Edits to a minibinder against a TlpA family reductase

A tryptophan just ahead of the CPPC active-site motif was the landmark of the site on this target, a TlpA family protein disulfide reductase from Bacteroidota. The binder was a three-helix minibinder of 81 residues.

Target sequence: MKKIYFTAFLFIIVTGFLHAQDDSSTLVRVGDSAPAFTCATIDGKSIDISKLNGKIILINFFATWCPPCLAELPELQKDIWEPYSDRSDFVLLIVGREHTQAEVEAFIEKKKFTMPFVPDPNRAIFKLYATQNIPRNVVIGKDGKILFQSMGYSEEEFIKLKELLAKVLD

Starting binder: MKKKLTKKQRKQLKLYIMMKFQDIDEEIGTPEPRKEREKIYKDYFKKLKGLSDEKLIKLLEILKKLLKLIKEEKKKKKKKQ

A model of the two together, with the target as the first chain:
Amino acid sequence: MKKIYFTAFLFIIVTGFLHAQDDSSTLVRVGDSAPAFTCATIDGKSIDISKLNGKIILINFFATWCPPCLAELPELQKDIWEPYSDRSDFVLLIVGREHTQAEVEAFIEKKKFTMPFVPDPNRAIFKLYATQNIPRNVVIGKDGKILFQSMGYSEEEFIKLKELLAKVLD
Amino acid sequence: MKKKLTKKQRKQLKLYIMMKFQDIDEEIGTPEPRKEREKIYKDYFKKLKGLSDEKLIKLLEILKKLLKLIKEEKKKKKKKQ
């Protein structure tokens, strides 16, 4: 107990106080046209999201070191990918912010994920959507406009994401 | 007469704490995240298990305040350019 508390406390040298909200890292809002990009999934699919009108697109941003991301990804696979992966009007992209293809491949093999992962080693995709902070989810509607975006992970927010997808993919 | 957090609430609180550790690392400008970063964050998350509810809440508040201070100091440096 003291060891855990002491280690966390030792990492913090400055103790000042501030009261601001931290939403300034988000670059997109619901209703915006989604920023366009191209990518390739680890399994070799080439994707240009500007050519996916008529489809619902879920973009998730993660890193392998991110504990809330690691809590979310199994739920994403179980509750979103597995039910919807056979649909022709749904696209999922799990974007590894600052990770190379090799790092993402090792992570998939270690964790046994089946979702479509995308390396983003230089933040080229992430920087269109945010300046920092993960995990994030962005849902792009069939008209190319953002329907949903979130920062962080909570069970409550994940339920909102699932309810939105169920509604738009009925 | 404080109510004890449920297991779900404790897990979510620990994940919020970890998000603040991540946010602080990103504000400081951490180098390449690698095996070492992964191990450190796993160790931190495991170690939170031993803290009381009250200590978890206090830790989150401390980390929120530290993050805001770091952001404010960065803004001051940009203005001095």

All structures and outcomes here were a model's predictions, and none was measured at the bench.

At the start, binder helix 1 lay across the target's W65, C66, P67 and P68, reaching target E155 at one end and target R97, Q132 and N133 at the other. Helix 2 also rested against target W65 and P67. Each mutant was made from the best design so far, called the incumbent, and compared with it.

1. L5→F changed a loop residue near the binder's N-terminus that had no lasting contact with the target. Predicted binding was about the same, and the starting design remained the incumbent. The phenylalanine found no partner either, although the pose shifted, bringing binder E26 against target Q132 and binder R34 against target E98. The ring probably lay too far away to matter.

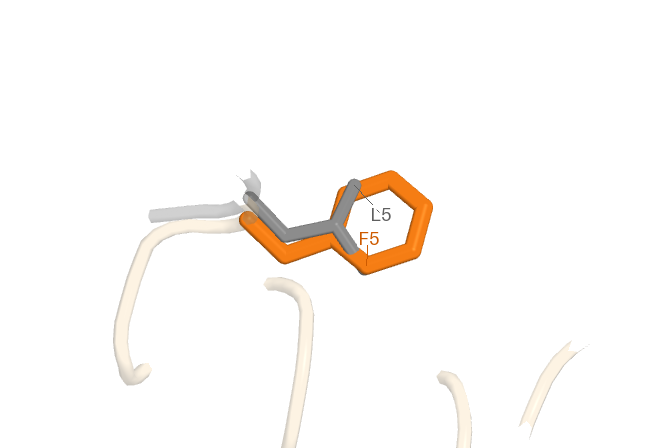
Close-up of L5→F, with the old side chain gray and the new one orange; target residues, otherwise blue, were too distant to draw. In every panel, a dashed line is a polar contact in that particular model; the text follows the consensus of the predictions, so the two can differ.

2. Y16→V/K47→E/E72→K placed an edit in each helix. Binder Y16 had grazed target Y153 and S154, while K47 and E72 had no steady partners. The mutant was less likely to bind, by the model, and was dropped. None of the new residues held a contact, and in the shifted pose binder Q22, R37 and Y41 lost their packing against target P68, W65 and P67, respectively. That loosening may explain the result, but no single edit could be blamed.

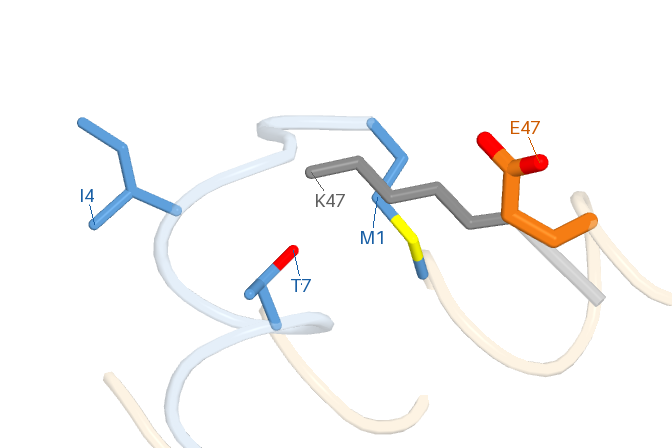
Close-up of K47→E with target M1, I4 and T7.

3. E38→L replaced a helix 2 glutamate that rested against target T64 and W65. The edit was predicted to weaken binding and was not kept. The model could not place the mutant reliably, so there were no new contacts to read. Leucine offers similar bulk without the charge, which suggested that this spot beside the tryptophan preferred a polar side chain.

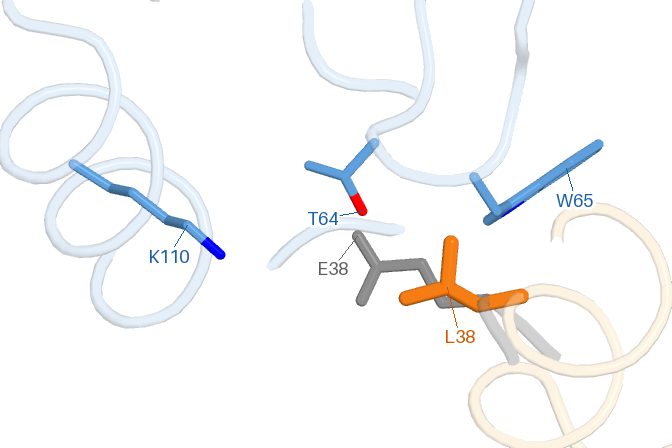
Close-up of E38→L with target T64, W65 and K110.

4. M18→Q/F21→L/L63→I altered a helix 1 methionine that lay against target P67, along with residues in helices 1 and 3 that had no stable target contact. The model rated this mutant far less likely to bind, and the incumbent stood. No dependable pose emerged. A polar amide may have made a poor cover for the proline ring, or the other edits may have disturbed the binder's own packing.

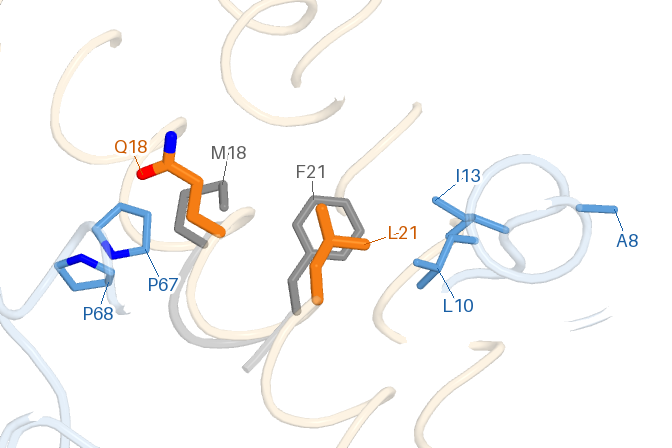
Close-up of M18→Q/F21→L with target A8, L10, I13, P67 and P68.

5. K8→E/Q22→E/L51→F put acids into helix 1 and a ring into a loop. Binder K8 had formed a salt bridge with target E155. Binder Q22 had sat against target W65, C66 and P68 and hydrogen-bonded to the backbone of I134, while binder L51 had no regular partner. Binding was predicted to weaken greatly, and the edits were discarded. The pose was uncertain, but binder E8 would plausibly repel target E155, and a charged E22 could not donate a hydrogen bond as glutamine can.

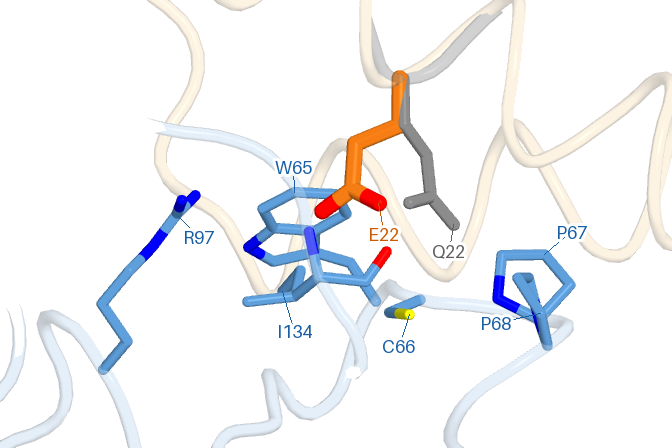
Q22→E, laid onto the earlier design's pose, with target W65, C66, P67, P68, R97 and I134.

6. M19→Q exchanged a helix 1 methionine that touched target P68 and G152. This edit was predicted to strengthen binding greatly, and the mutant became the incumbent. Binder Q19 still met target P68 and added a hydrogen bond to the backbone of I134. As the pose shifted, binder Y16 reached target V14 and binder L15 left target P68. Pairing an amide with the target's backbone probably helped seat the helix, at least in this sequence background.

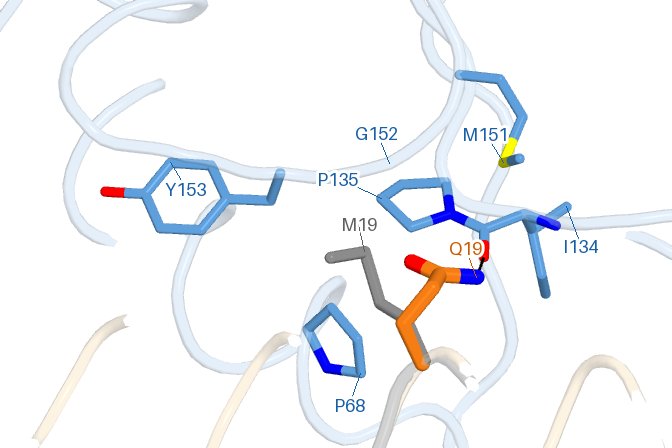
M19→Q, with the old binder laid onto the new pose, among target P68, I134, P135, M151, G152 and Y153.

7. L13→N/Q22→H/E61→A changed binder Q22, which lay against target W65 and C66 and bonded to the I134 backbone. Binder L13 in helix 1 and E61 in helix 3 had no persistent contacts. By the model, the mutant was much less likely to bind, and it was set aside. It had no trustworthy pose. Histidine's rigid ring may have been unable to reproduce glutamine's reach to the backbone, though the accompanying edits could also have contributed.

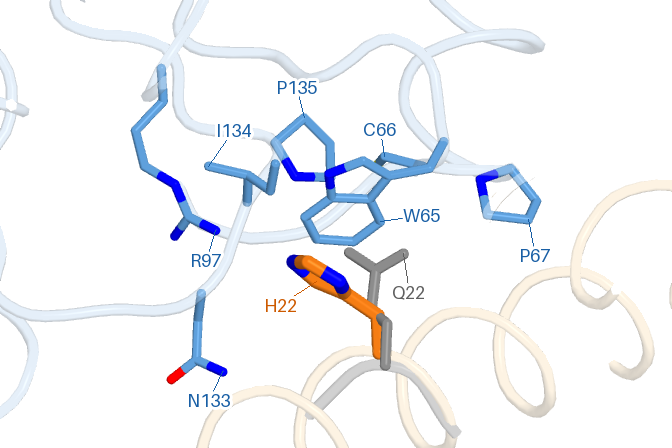
Q22→H, laid onto the earlier design's pose, with target residues including W65, C66, N133 and I134.

8. L13→I swapped a helix 1 leucine with no steady target partner for its isomer. The predicted likelihood of binding hardly moved, so the incumbent stayed. The isoleucine likewise made no lasting contact, and a conservative change outside the interface presumably altered little.

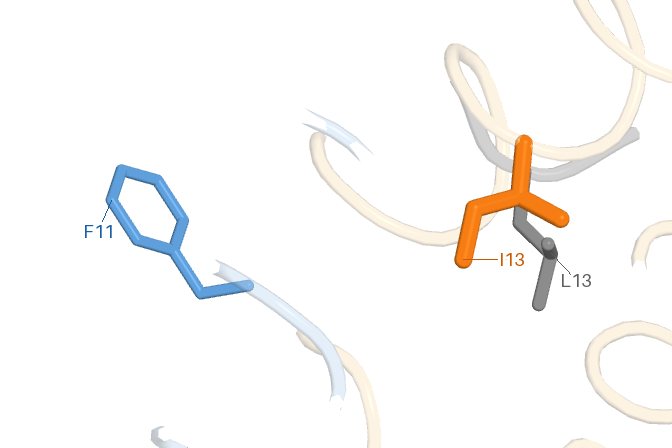
Close-up of L13→I with target F11.

9. K8→R replaced the helix 1 lysine that leaned on target E155 and formed a salt bridge with it. The mutant was about as likely to bind as the incumbent, by the model, and lysine was retained. Arginine made the same contacts, suggesting that either positive side chain could serve this glutamate.

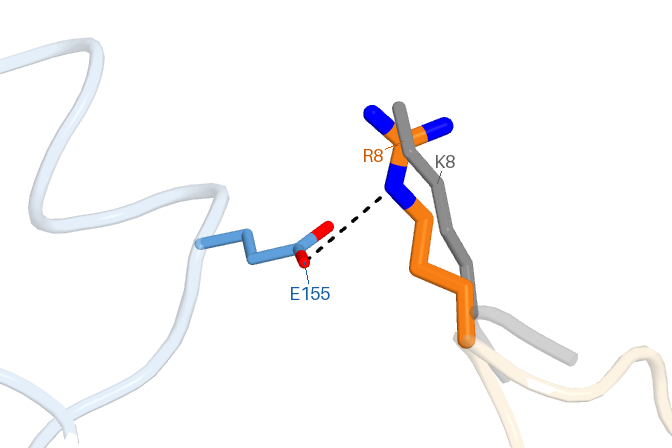
Close-up of K8→R with target E155.

10. L5→I/E26→Q/E27→M removed neighbouring acids from helix 1 and edited the unengaged loop leucine. Binder E26 had formed salt bridges with target R97 and R123 and hydrogen bonds with N133, including its backbone. Binder E27 had hydrogen-bonded to target Q132. A large weakening of binding was predicted, and the mutant was rejected. Binder Q26 merely rested against target Q132, while M27 and I5 held no contacts. The shifted pose gained packing at target P67 but lost some at V14, C66 and P68. Losing the charge that faced the arginines seemed the likeliest cause, although that edit was not tested alone.

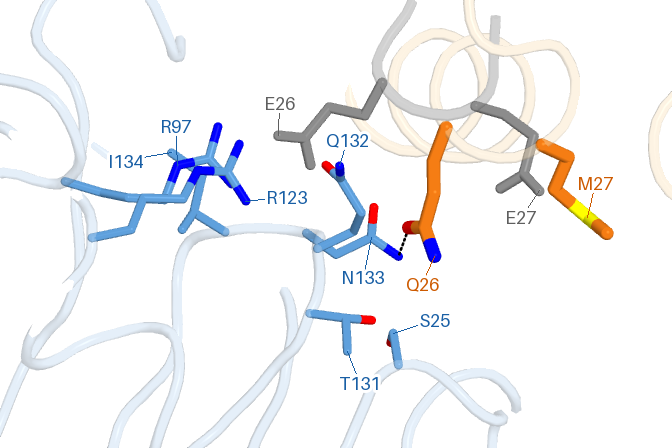
Close-up of E26→Q/E27→M with target residues including R97, R123, Q132 and N133.

11. E27→D/R37→E/K71→E involved every helix. Binder E27 had hydrogen-bonded to target Q132, binder R37 had lain against target W65, and binder K71 had brushed target Q21. The mutant came out far less likely to bind in the model and was not carried forward. Binder D27 kept the hydrogen bond, but E37 only skimmed target W65 and E71 only skimmed target S24. Binder Q12 also lost its bonds to the backbone of target Y153 and E155. Arginine lies well against aromatic rings, so its removal may have mattered, but the edits' effects could not be separated.

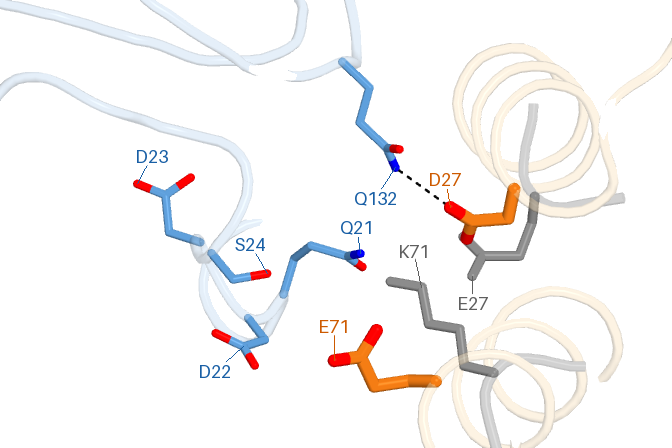
Close-up of K71→E/E27→D with target Q21, D22, D23, S24 and Q132.

12. E54→K reversed a charge in helix 3 at a position with no sustained target contact. Binding was predicted to stay much the same, and the incumbent was kept. The pose moved, but the lysine found no partner, probably because it sat well away from the target.

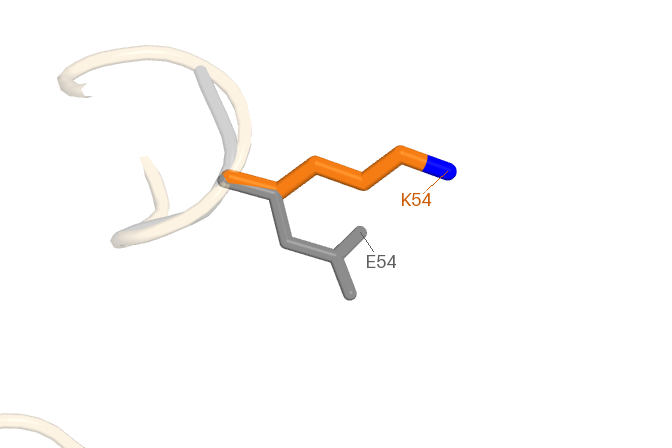
E54→K, with the old binder laid onto the new pose and no target residue near enough to draw.

13. I57→V/K71→V/K80→N was confined to helix 3. Binder I57 had touched target F6, binder K71 had grazed target Q21, and binder K80 had no regular contact. The model saw no clear change in the likelihood of binding, and the edits were left behind. None of the new residues engaged the target, and binder R34 moved from target H99 to E98. These helix 3 contacts with the target's N-terminal stretch therefore appeared dispensable.

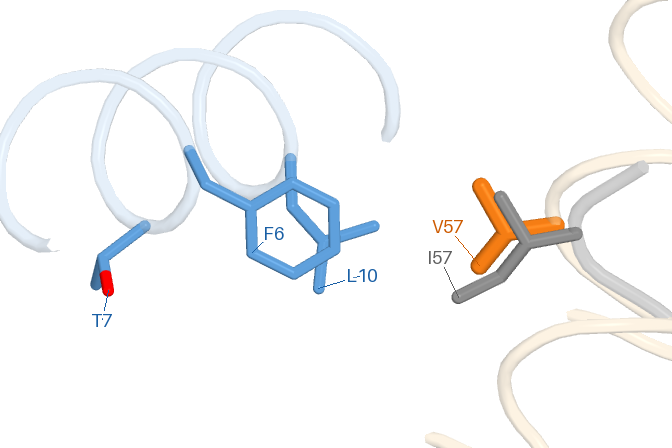
Close-up of I57→V with target F6, T7 and L10.

14. D23→E/E27→T/E72→K edited helix 1 residues that hydrogen-bonded to target N133 and Q132, respectively, plus a helix 3 residue with no steady partner. The mutant was more likely to bind, by the model, and became the incumbent with all three edits. Binder E23 now rested against target N133, T27 kept the bond to target Q132, and K72 stayed free. Binder Q22 gained packing against target N133 and I134 while leaving C66, and binder L15 reached target P67. Binder Q19 and R34 came away from target P68 and H99, respectively. A closer fit along the target's Q132–I134 loop may have been responsible, though no edit could be credited alone.

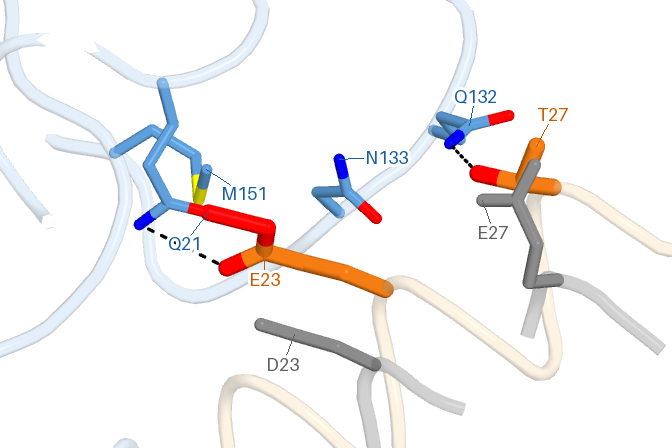
Close-up of D23→E/E27→T with target Q21, Q132, N133 and M151.

15. K8→R was made again on the new incumbent, whose lysine still paired with target E155. Predicted binding was essentially level, and the edit was not adopted. Arginine preserved the salt bridge. In a shifted pose, binder Q12 traded packing against target S154 for E155 and lost its bond to the Y153 backbone. The charge again seemed to matter more than the shape carrying it.

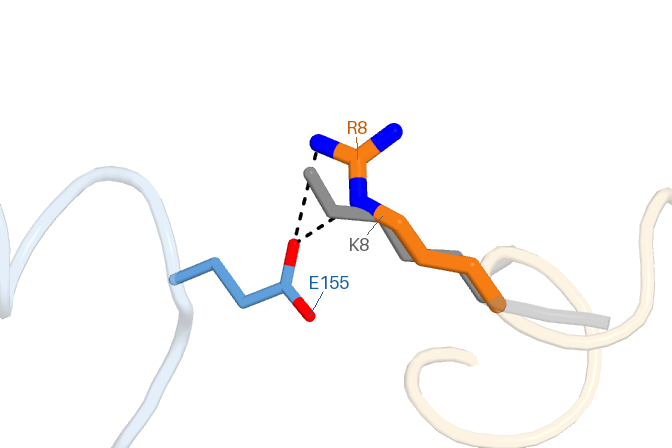
K8→R, with the old binder laid onto the new pose, beside target E155.

16. E36→N neutralized a helix 2 glutamate that had no stable contact with the target. This was predicted neither to strengthen nor to weaken binding appreciably, and the incumbent held. The asparagine also stayed out of the interface, which probably explained the indifference.

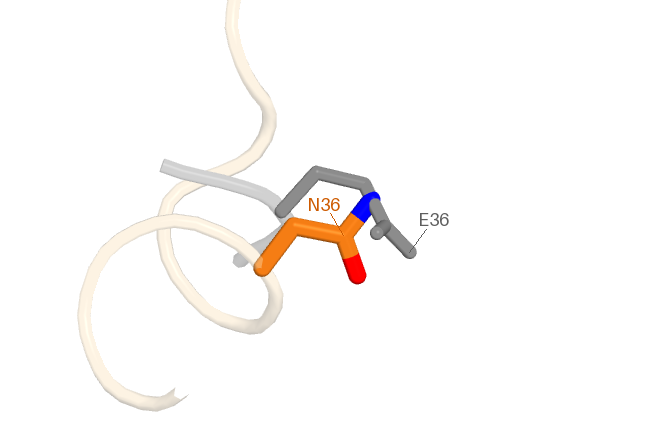
Close-up of E36→N, with no target residue near enough to draw.

17. Y16→N/Q19→M/K64→Q restored the original methionine in helix 1 alongside two other edits. Binder Y16 had touched target S154, binder Q19 had bonded to the target's I134 backbone, and binder K64 in helix 3 had brushed target V14. The mutant was about equally likely to bind, by the model, and did not replace the incumbent. In the shifted pose, binder M19 lay against target P68, G152 and Y153, binder N16 grazed target Y153, and binder Q64 settled against target V14. The new packing may have offset the lost hydrogen bond, so glutamine's advantage at position 19 appeared to depend on the surrounding sequence.

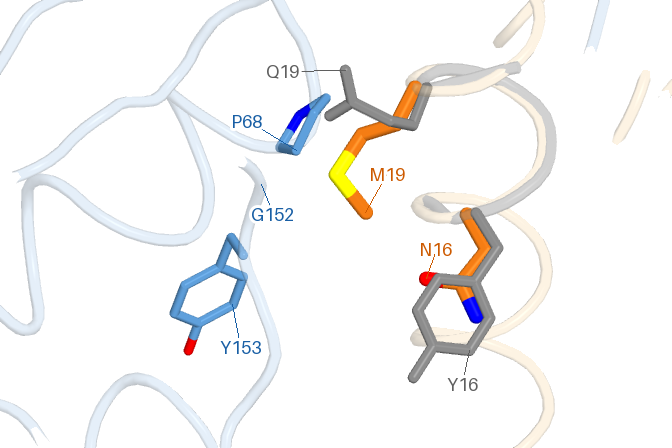
Q19→M/Y16→N, with the old binder laid onto the new pose, near target P68, G152 and Y153.

The best design overall was mutant 14, which carried M19→Q/D23→E/E27→T/E72→K. The model placed its interface with confidence and rated it far more likely to bind than the start.

Final binder: MKKKLTKKQRKQLKLYIMQKFQEIDETIGTPEPRKEREKIYKDYFKKLKGLSDEKLIKLLEILKKLLKLIKKEKKKKKKKQ

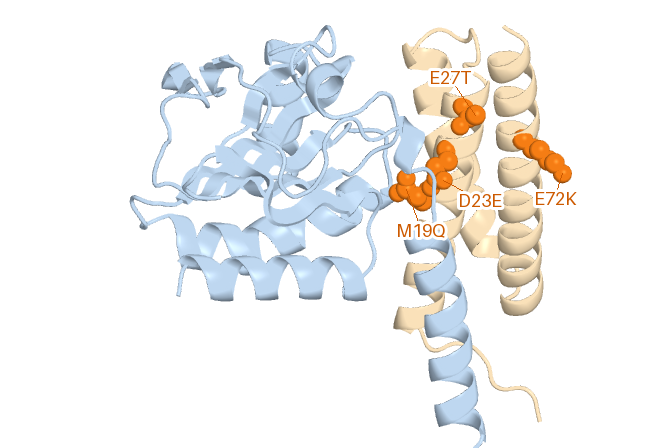
The whole final complex, with the target pale blue, the binder pale orange and the side chains that differ from the start as orange spheres.

The predictions favored a binder whose first helix covered the target's P67 and P68 with nonpolar side chains, L15 and M18, while offering polar ones to the target's Q132–I134 loop. Glutamines at binder positions 19 and 22 bonded to the target's I134 backbone. Q19 gave the only gain traced to a single edit, although methionine was tolerated in a later combination. Binder E23 and T27 were favored together, in the company of K72. The preferred design also kept an acid at binder position 26 facing target R97, a positive charge at position 8 facing target E155, where lysine and arginine did equally well, and a glutamine at position 12 for the nearby target backbone. On helix 2, binder E38 and Y41 met target W65.

The clearest thing to avoid, by the model, was leucine in place of binder E38. Combinations that replaced binder M18, Q22, E26 or R37 were all strongly disfavored, though none isolated the residue at fault. The predictions left more freedom at binder positions 5, 13, 36 and 54, away from the contacts, where the single edits tried made little difference.